Biochemist: The target is a bacterial HU family DNA-binding protein.

Target sequence: MDNNAVVNELSKSMGRDAKDIAALLDGITAIMREKLSAMDSIAIPGFGTFEPIKEDERIQNDLSTGKRLLLPPEITVQFKSSALLRRKISDL

Starting minibinder sequence: DEEEEEELKEELKEAFRELEEILEEGGKISDSDERSGASKKKAERFLKRALIALLKIAIIMKKLNS

Predicted structure:
């Protein structure tokens, strides 16, 4: 199932035009970025939790140039799948 | 019927693997230059891939329960 198929299935299930579904997904994605950037977790009951992970500023030695590089702080995201989801997959 | 159910089960396993791959690849959702529109779009593309993969899982699970 590709991305277009996902949008089309949602369009049928919700009775909404596919363009409206695509716009809704883009809006949800922007809210997710905002929340995770603020270090807020996003829990999806029955599926899991998107958790932000902050990596502090650090110095890395670049052996090819002999220079020290300052790596800026960054936030990445981890999804911790729920026990319910993992159990459903393993029971296949 | 059984053949359709088995196809959905295989599709579900693939969708879960896809989600794991997206998240293992990882993605930066914030950097030091928040004014850059390219940085926001990159983070949103990553999150959209993860969201769609999760929705794919949900859709297949619903079909298996119907």
């Amino acid at each position: 199932m590709d991305n277009n198929a996902v949008v089309n299935e949602l369009s049928k299930s919700m009775g909404r035009d596919a363009k409206d579904i695509a716009a809704l997904l883009d809006g949800i994605t922007a809210i997710m970025r905002e929340k995770l950037s603020a270090m807020d977790s996003i829990a999806i009951p029955g599926f899991g939790t998107f958790e932000p992970i902050k990596e502090d500023e650090r110095i890395q030695n670049d052996l090819s140039t002999g220079k020290r590089l300052l790596l800026p702080p960054e936030i990445t995201v981890q999804f911790k799948s729920s026990a319910l989801l993992r159990r459903k997959i393993s029971d296949l | 019927d059984e053949e359709e159910e088995e196809e959905l089960k295989e599709e579900l396993k693939e969708a879960f693997r896809e989600l794991e791959e997206i998240l293992e690849e990882g993605g930066k959702i914030s950097d030091s230059d928040e004014r850059s529109g390219a940085s926001k779009k990159k983070a949103e593309r990553f999150l959209k891939r993860a969201l769609i993969a999760l929705l794919k899982i949900a859709i297949i699970m619903k079909k298996l329960n119907s």

Structural biologist: All structures and binding outcomes here are computed predictions, not measurements.

Biochemist: How would you describe the impact of the binder replacements L12I, I29W and E44Q?

Structural biologist: Negative, the prediction says. W29 keeps the backbone hydrogen bond to target I75, but I12 loses target I89, and neutral Q44 gives up the salt bridge to target R33. Either loss could matter.

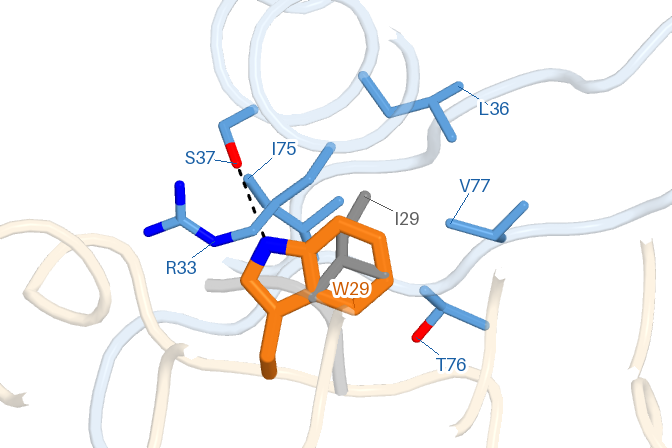
I29W beside target R33, L36, S37 and I75 to V77, with the old side chain gray, the new orange and target residues blue. Throughout, dashed lines are the polar contacts of just the one model drawn; only those that persist from model to model count as bonds in the text.

Biochemist: Is the L12D, F46Y, L47D variant a poorer binder than the starting design?

Structural biologist: Yes, predicted to be far poorer, with no reliable placement on the target. Binder L12 and L47 normally cover hydrophobic target residues, including I89 and M32, where burying carboxylates is probably costly. F46Y also adds a hydroxyl near target V77.

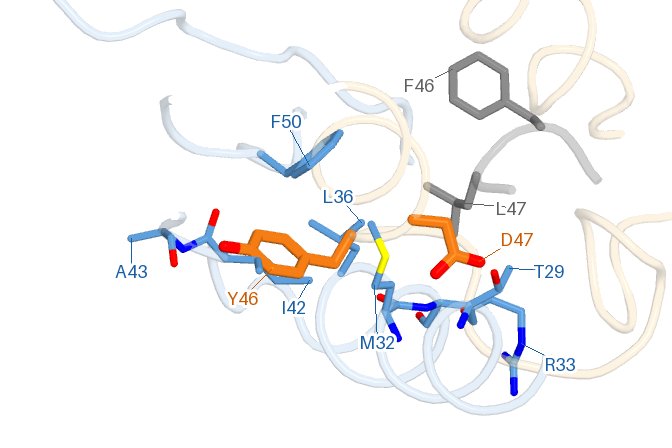
L47D and F46Y laid onto the earlier pose, near target M32, R33, L36 and F50.

Biochemist: True or false: the L54F, I59K, K63Y variant binds less tightly than the start.

Structural biologist: True, far less tightly, as modelled. On the binder's second helix, F54 loses target F50 and F79, charged K59 loses hydrophobic target V6 and L10, and Y63 forfeits the salt bridge to target E9.

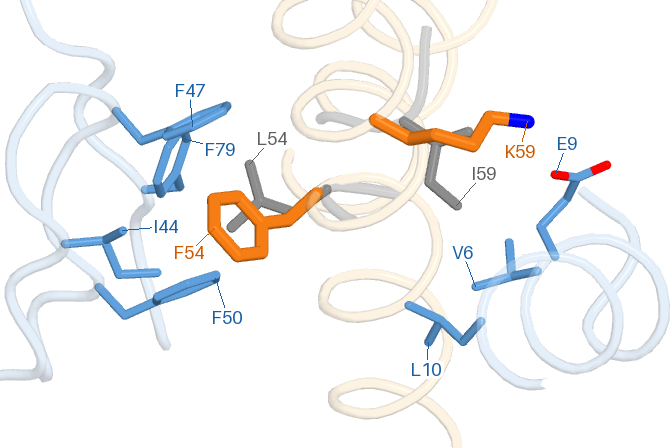
L54F and I59K with target V6, E9, L10, F47, F50 and F79.

Biochemist: Does I29V give better affinity?

Structural biologist: No, predicted affinity is about equal, so it isn't kept. In the binder's loop, valine still meets target L36 and retains the backbone bond to target I75, suggesting a smaller branched side chain suffices.

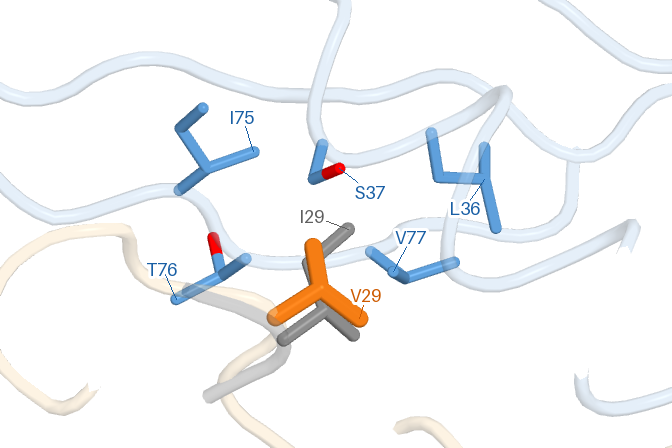
I29V with target L36, S37, I75 and V77.

Biochemist: What is the impact of K56I, M61K and K63H?

Structural biologist: Strongly negative, by prediction, and the complex becomes uncertain. Originally, K56 hydrogen-bonds to target M1 and K63 pairs with target E9. M61 lies against target F47 and K88, where lysine might suffer both burial and repulsion.

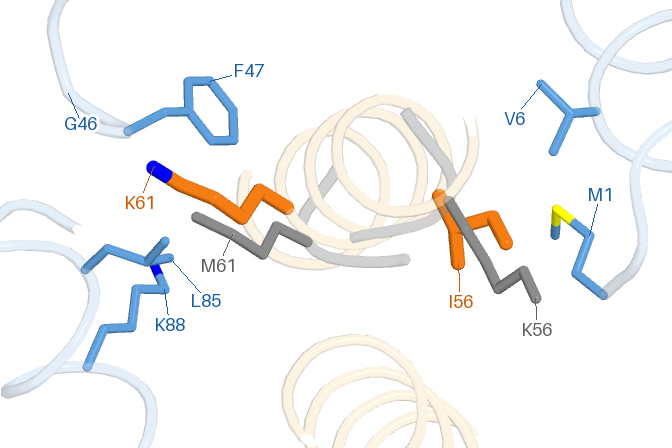
M61K and K56I with target M1, V6, F47 and K88.

Biochemist: Is the K28N, L54D, I57Y variant a poorer binder?

Structural biologist: Yes, it is expected to be poorer. N28 still touches target E74 and Y57 adds target L85, but D54 loses target F50 and F79. That aromatic patch probably suits a charge badly.

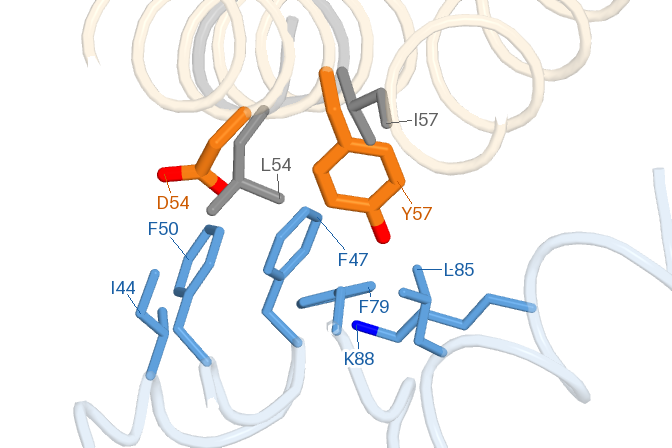
L54D and I57Y with target F47, F50, F79 and L85.

Biochemist: True or false: L23K, D31T and A50R together loosen binding.

Structural biologist: False; predicted binding is roughly equal, and the start remains the best design so far. K23 loses target F79, while T31 gains a hydrogen bond to the backbone of target P73, perhaps compensating. R50 touches target F50, as alanine does.

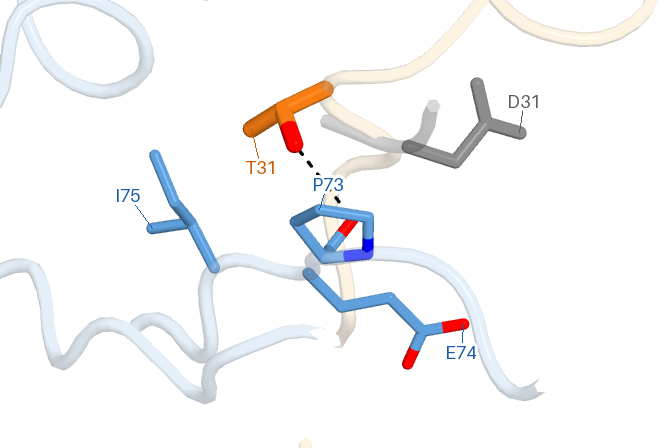
D31T with target P73, E74 and I75.

Biochemist: Do E44N, L54F and L55Y give better affinity?

Structural biologist: No, poorer predicted affinity. N44 trades the salt bridge with target R33 for a hydrogen bond, F54 again loses target F50 and F79, and Y55 shifts from target V6 to L10 and L25.

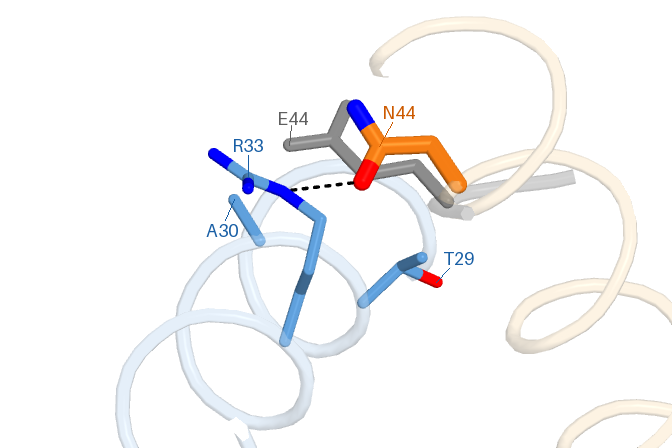
E44N with target T29, A30 and R33.

Biochemist: How would you describe the impact of L19F?

Structural biologist: Strongly positive, in the prediction. On the binder's first helix, leucine reaches target F79, whereas phenylalanine also reaches target F50. The larger ring probably fills this aromatic patch better. This becomes the best design so far.

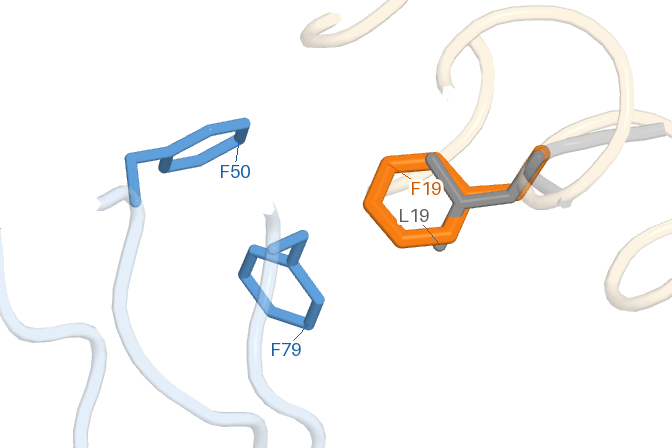
L19F with target F50 and F79.

Biochemist: Do L12F, F19I and L55M make that design a poorer binder?

Structural biologist: Yes, far poorer, as computed. F12 adds target L85 and M55 settles against target L10, but I19 loses target F50 and F79. Removing the ring at 19 is the likely cause, though this trial doesn't isolate it.

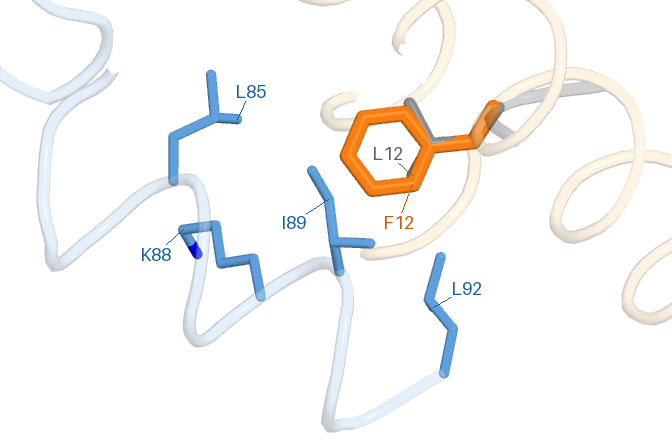
L12F with target L85, K88, I89 and L92.

Biochemist: True or false: the F16V, D31I, K40E variant binds less tightly than the best design so far.

Structural biologist: True, by prediction. E40 turns a like-charge encounter with target R33 into a salt bridge, and I31 gains target I75. However, the smaller V16 loses target L85, and binder K28 and I29 lose packing against target E74 and I75, which may outweigh those gains.

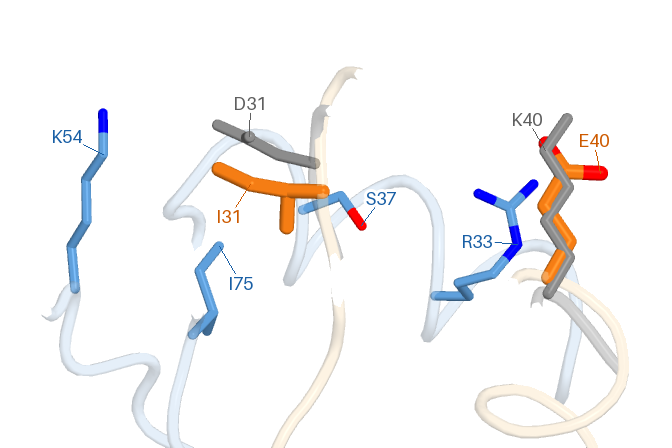
D31I and K40E with target R33, S37, K54 and I75.

Biochemist: Does L54I alone give better affinity?

Structural biologist: No, poorer modelled affinity. Isoleucine keeps target F47 and F50 but loses I44 and F79, and binder F19 separates from target F50. Shape seems to matter here, since the side chain is equally large and still hydrophobic.

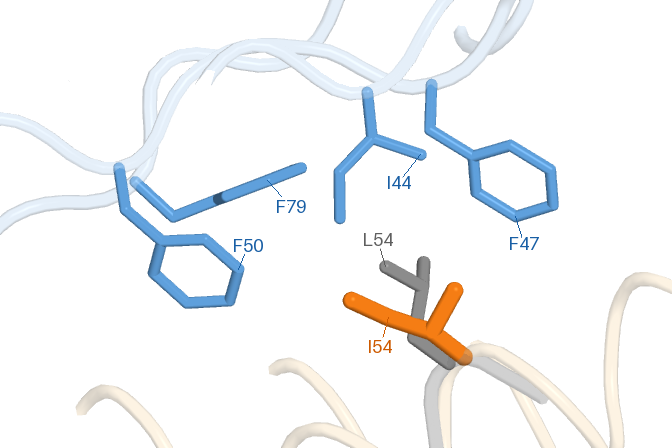
L54I with target I44, F47, F50 and F79.

Biochemist: What impact do L23M, K28V and K40I have?

Structural biologist: A positive one is predicted, and all three carry forward. Flexible M23 keeps target F79 and adds F50, V77 and Q78. I40 removes a positive charge beside target R33, while V28 gives up a salt bridge to target E74. Better packing and less repulsion may both contribute.

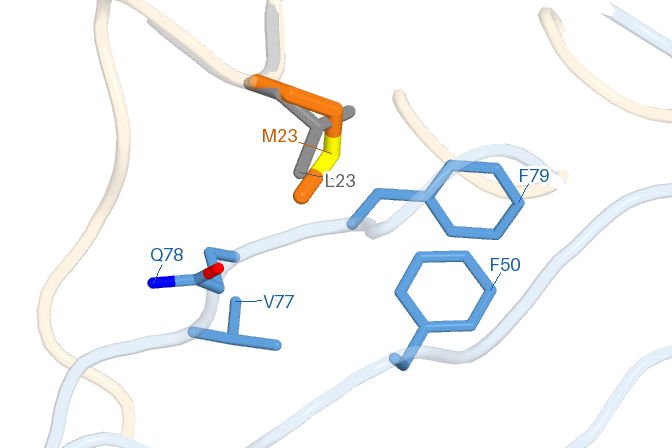
L23M with target F50, V77, Q78 and F79.

Biochemist: Is the S30P, I52F, I60L variant a poorer binder than that design?

Structural biologist: No, it is predicted to be better, and becomes the best design so far. The larger F52 keeps target N3 and V6 and adds V7 and L25. L60 rests more fully against target M1, and P30 swaps a backbone bond with target I75 for one with S37. Their contributions can't be separated.

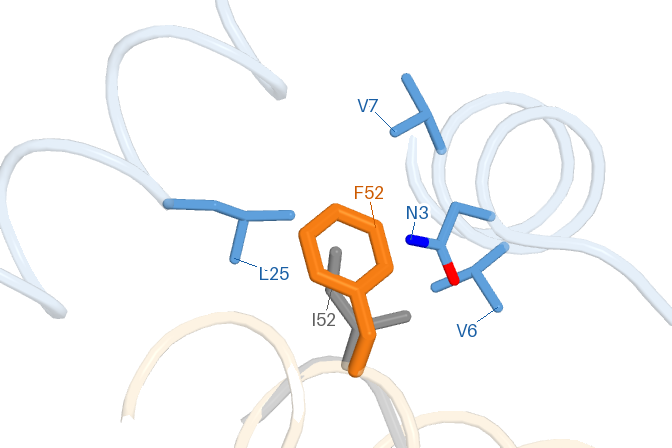
I52F with target N3, V6, V7 and L25.

Biochemist: True or false: V28T makes it bind less tightly.

Structural biologist: False; computed binding is roughly equal, so valine stays. The similarly shaped threonine also touches target E74, and its hydroxyl apparently adds little.

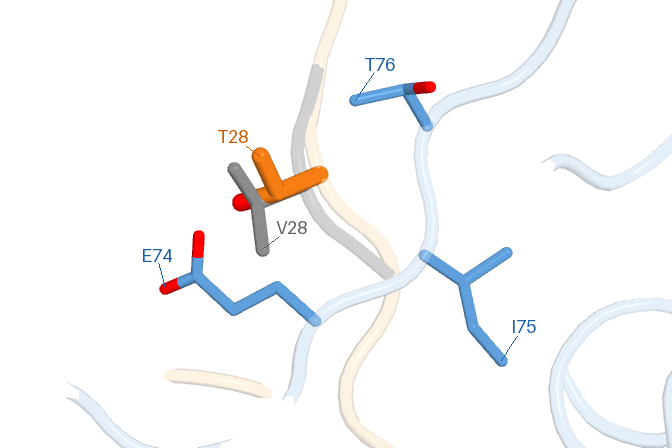
V28T with target E74, I75 and T76.

Biochemist: Do P30K, L47V and K48T give better affinity?

Structural biologist: No, poorer affinity is predicted. K30 restores the backbone bond to target I75, but the shorter V47 loses target L36, and T48 loses the salt bridge to target D26. Binder D31 also stops pairing with target K54.

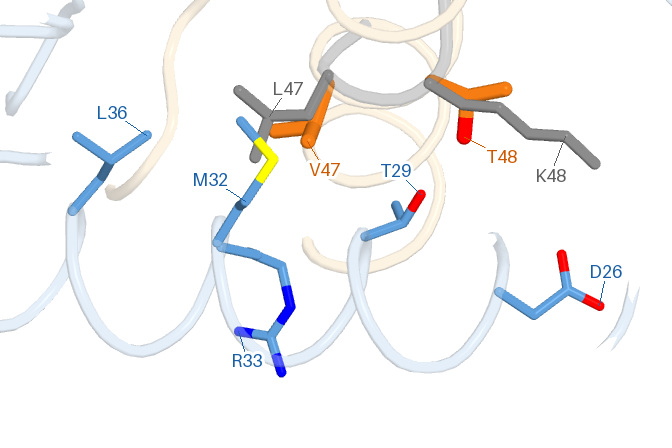
L47V and K48T with target D26, T29, M32, R33 and L36.

Biochemist: Which design is best overall?

Structural biologist: The one carrying L19F, L23M, K28V, S30P, K40I, I52F and I60L, predicted to bind far better than the start.

Its sequence is: DEEEEEELKEELKEAFREFEEIMEEGGVIPDSDERSGASIKKAERFLKRALFALLKIAILMKKLNS

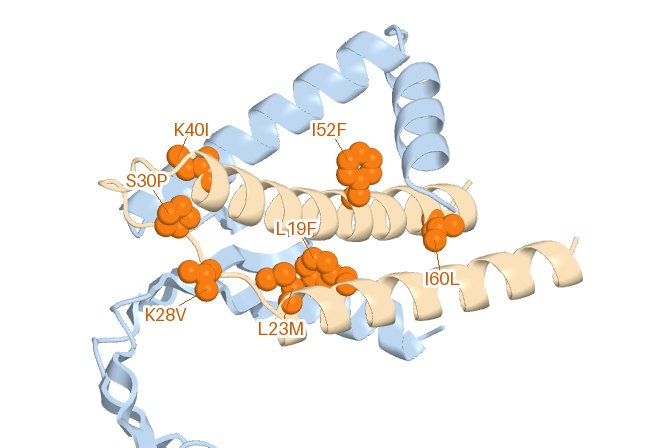
The final complex, with the target pale blue, the binder pale orange and side chains that differ from the start as orange spheres.

Biochemist: What does this target want from a binder?

Structural biologist: The predictions favor well-fitted hydrophobic side chains against target F47, F50 and F79. Single replacements support phenylalanine at binder position 19 and leucine at 54, and allow isoleucine or valine at 29, whose backbone bonds to target I75.

Grouped replacements suggest, less firmly, that the binder benefits from M23, F52 and a neutral residue at 40, and from keeping hydrophobic L12, F16, L47 and I59. They also favor retaining binder E44, K48 and K63 opposite target R33, D26 and E9, respectively. The predictions argue against charges at binder positions 12, 47, 54 and 59, smaller side chains at 16, 19 and 47, and even conservative reshaping at 54.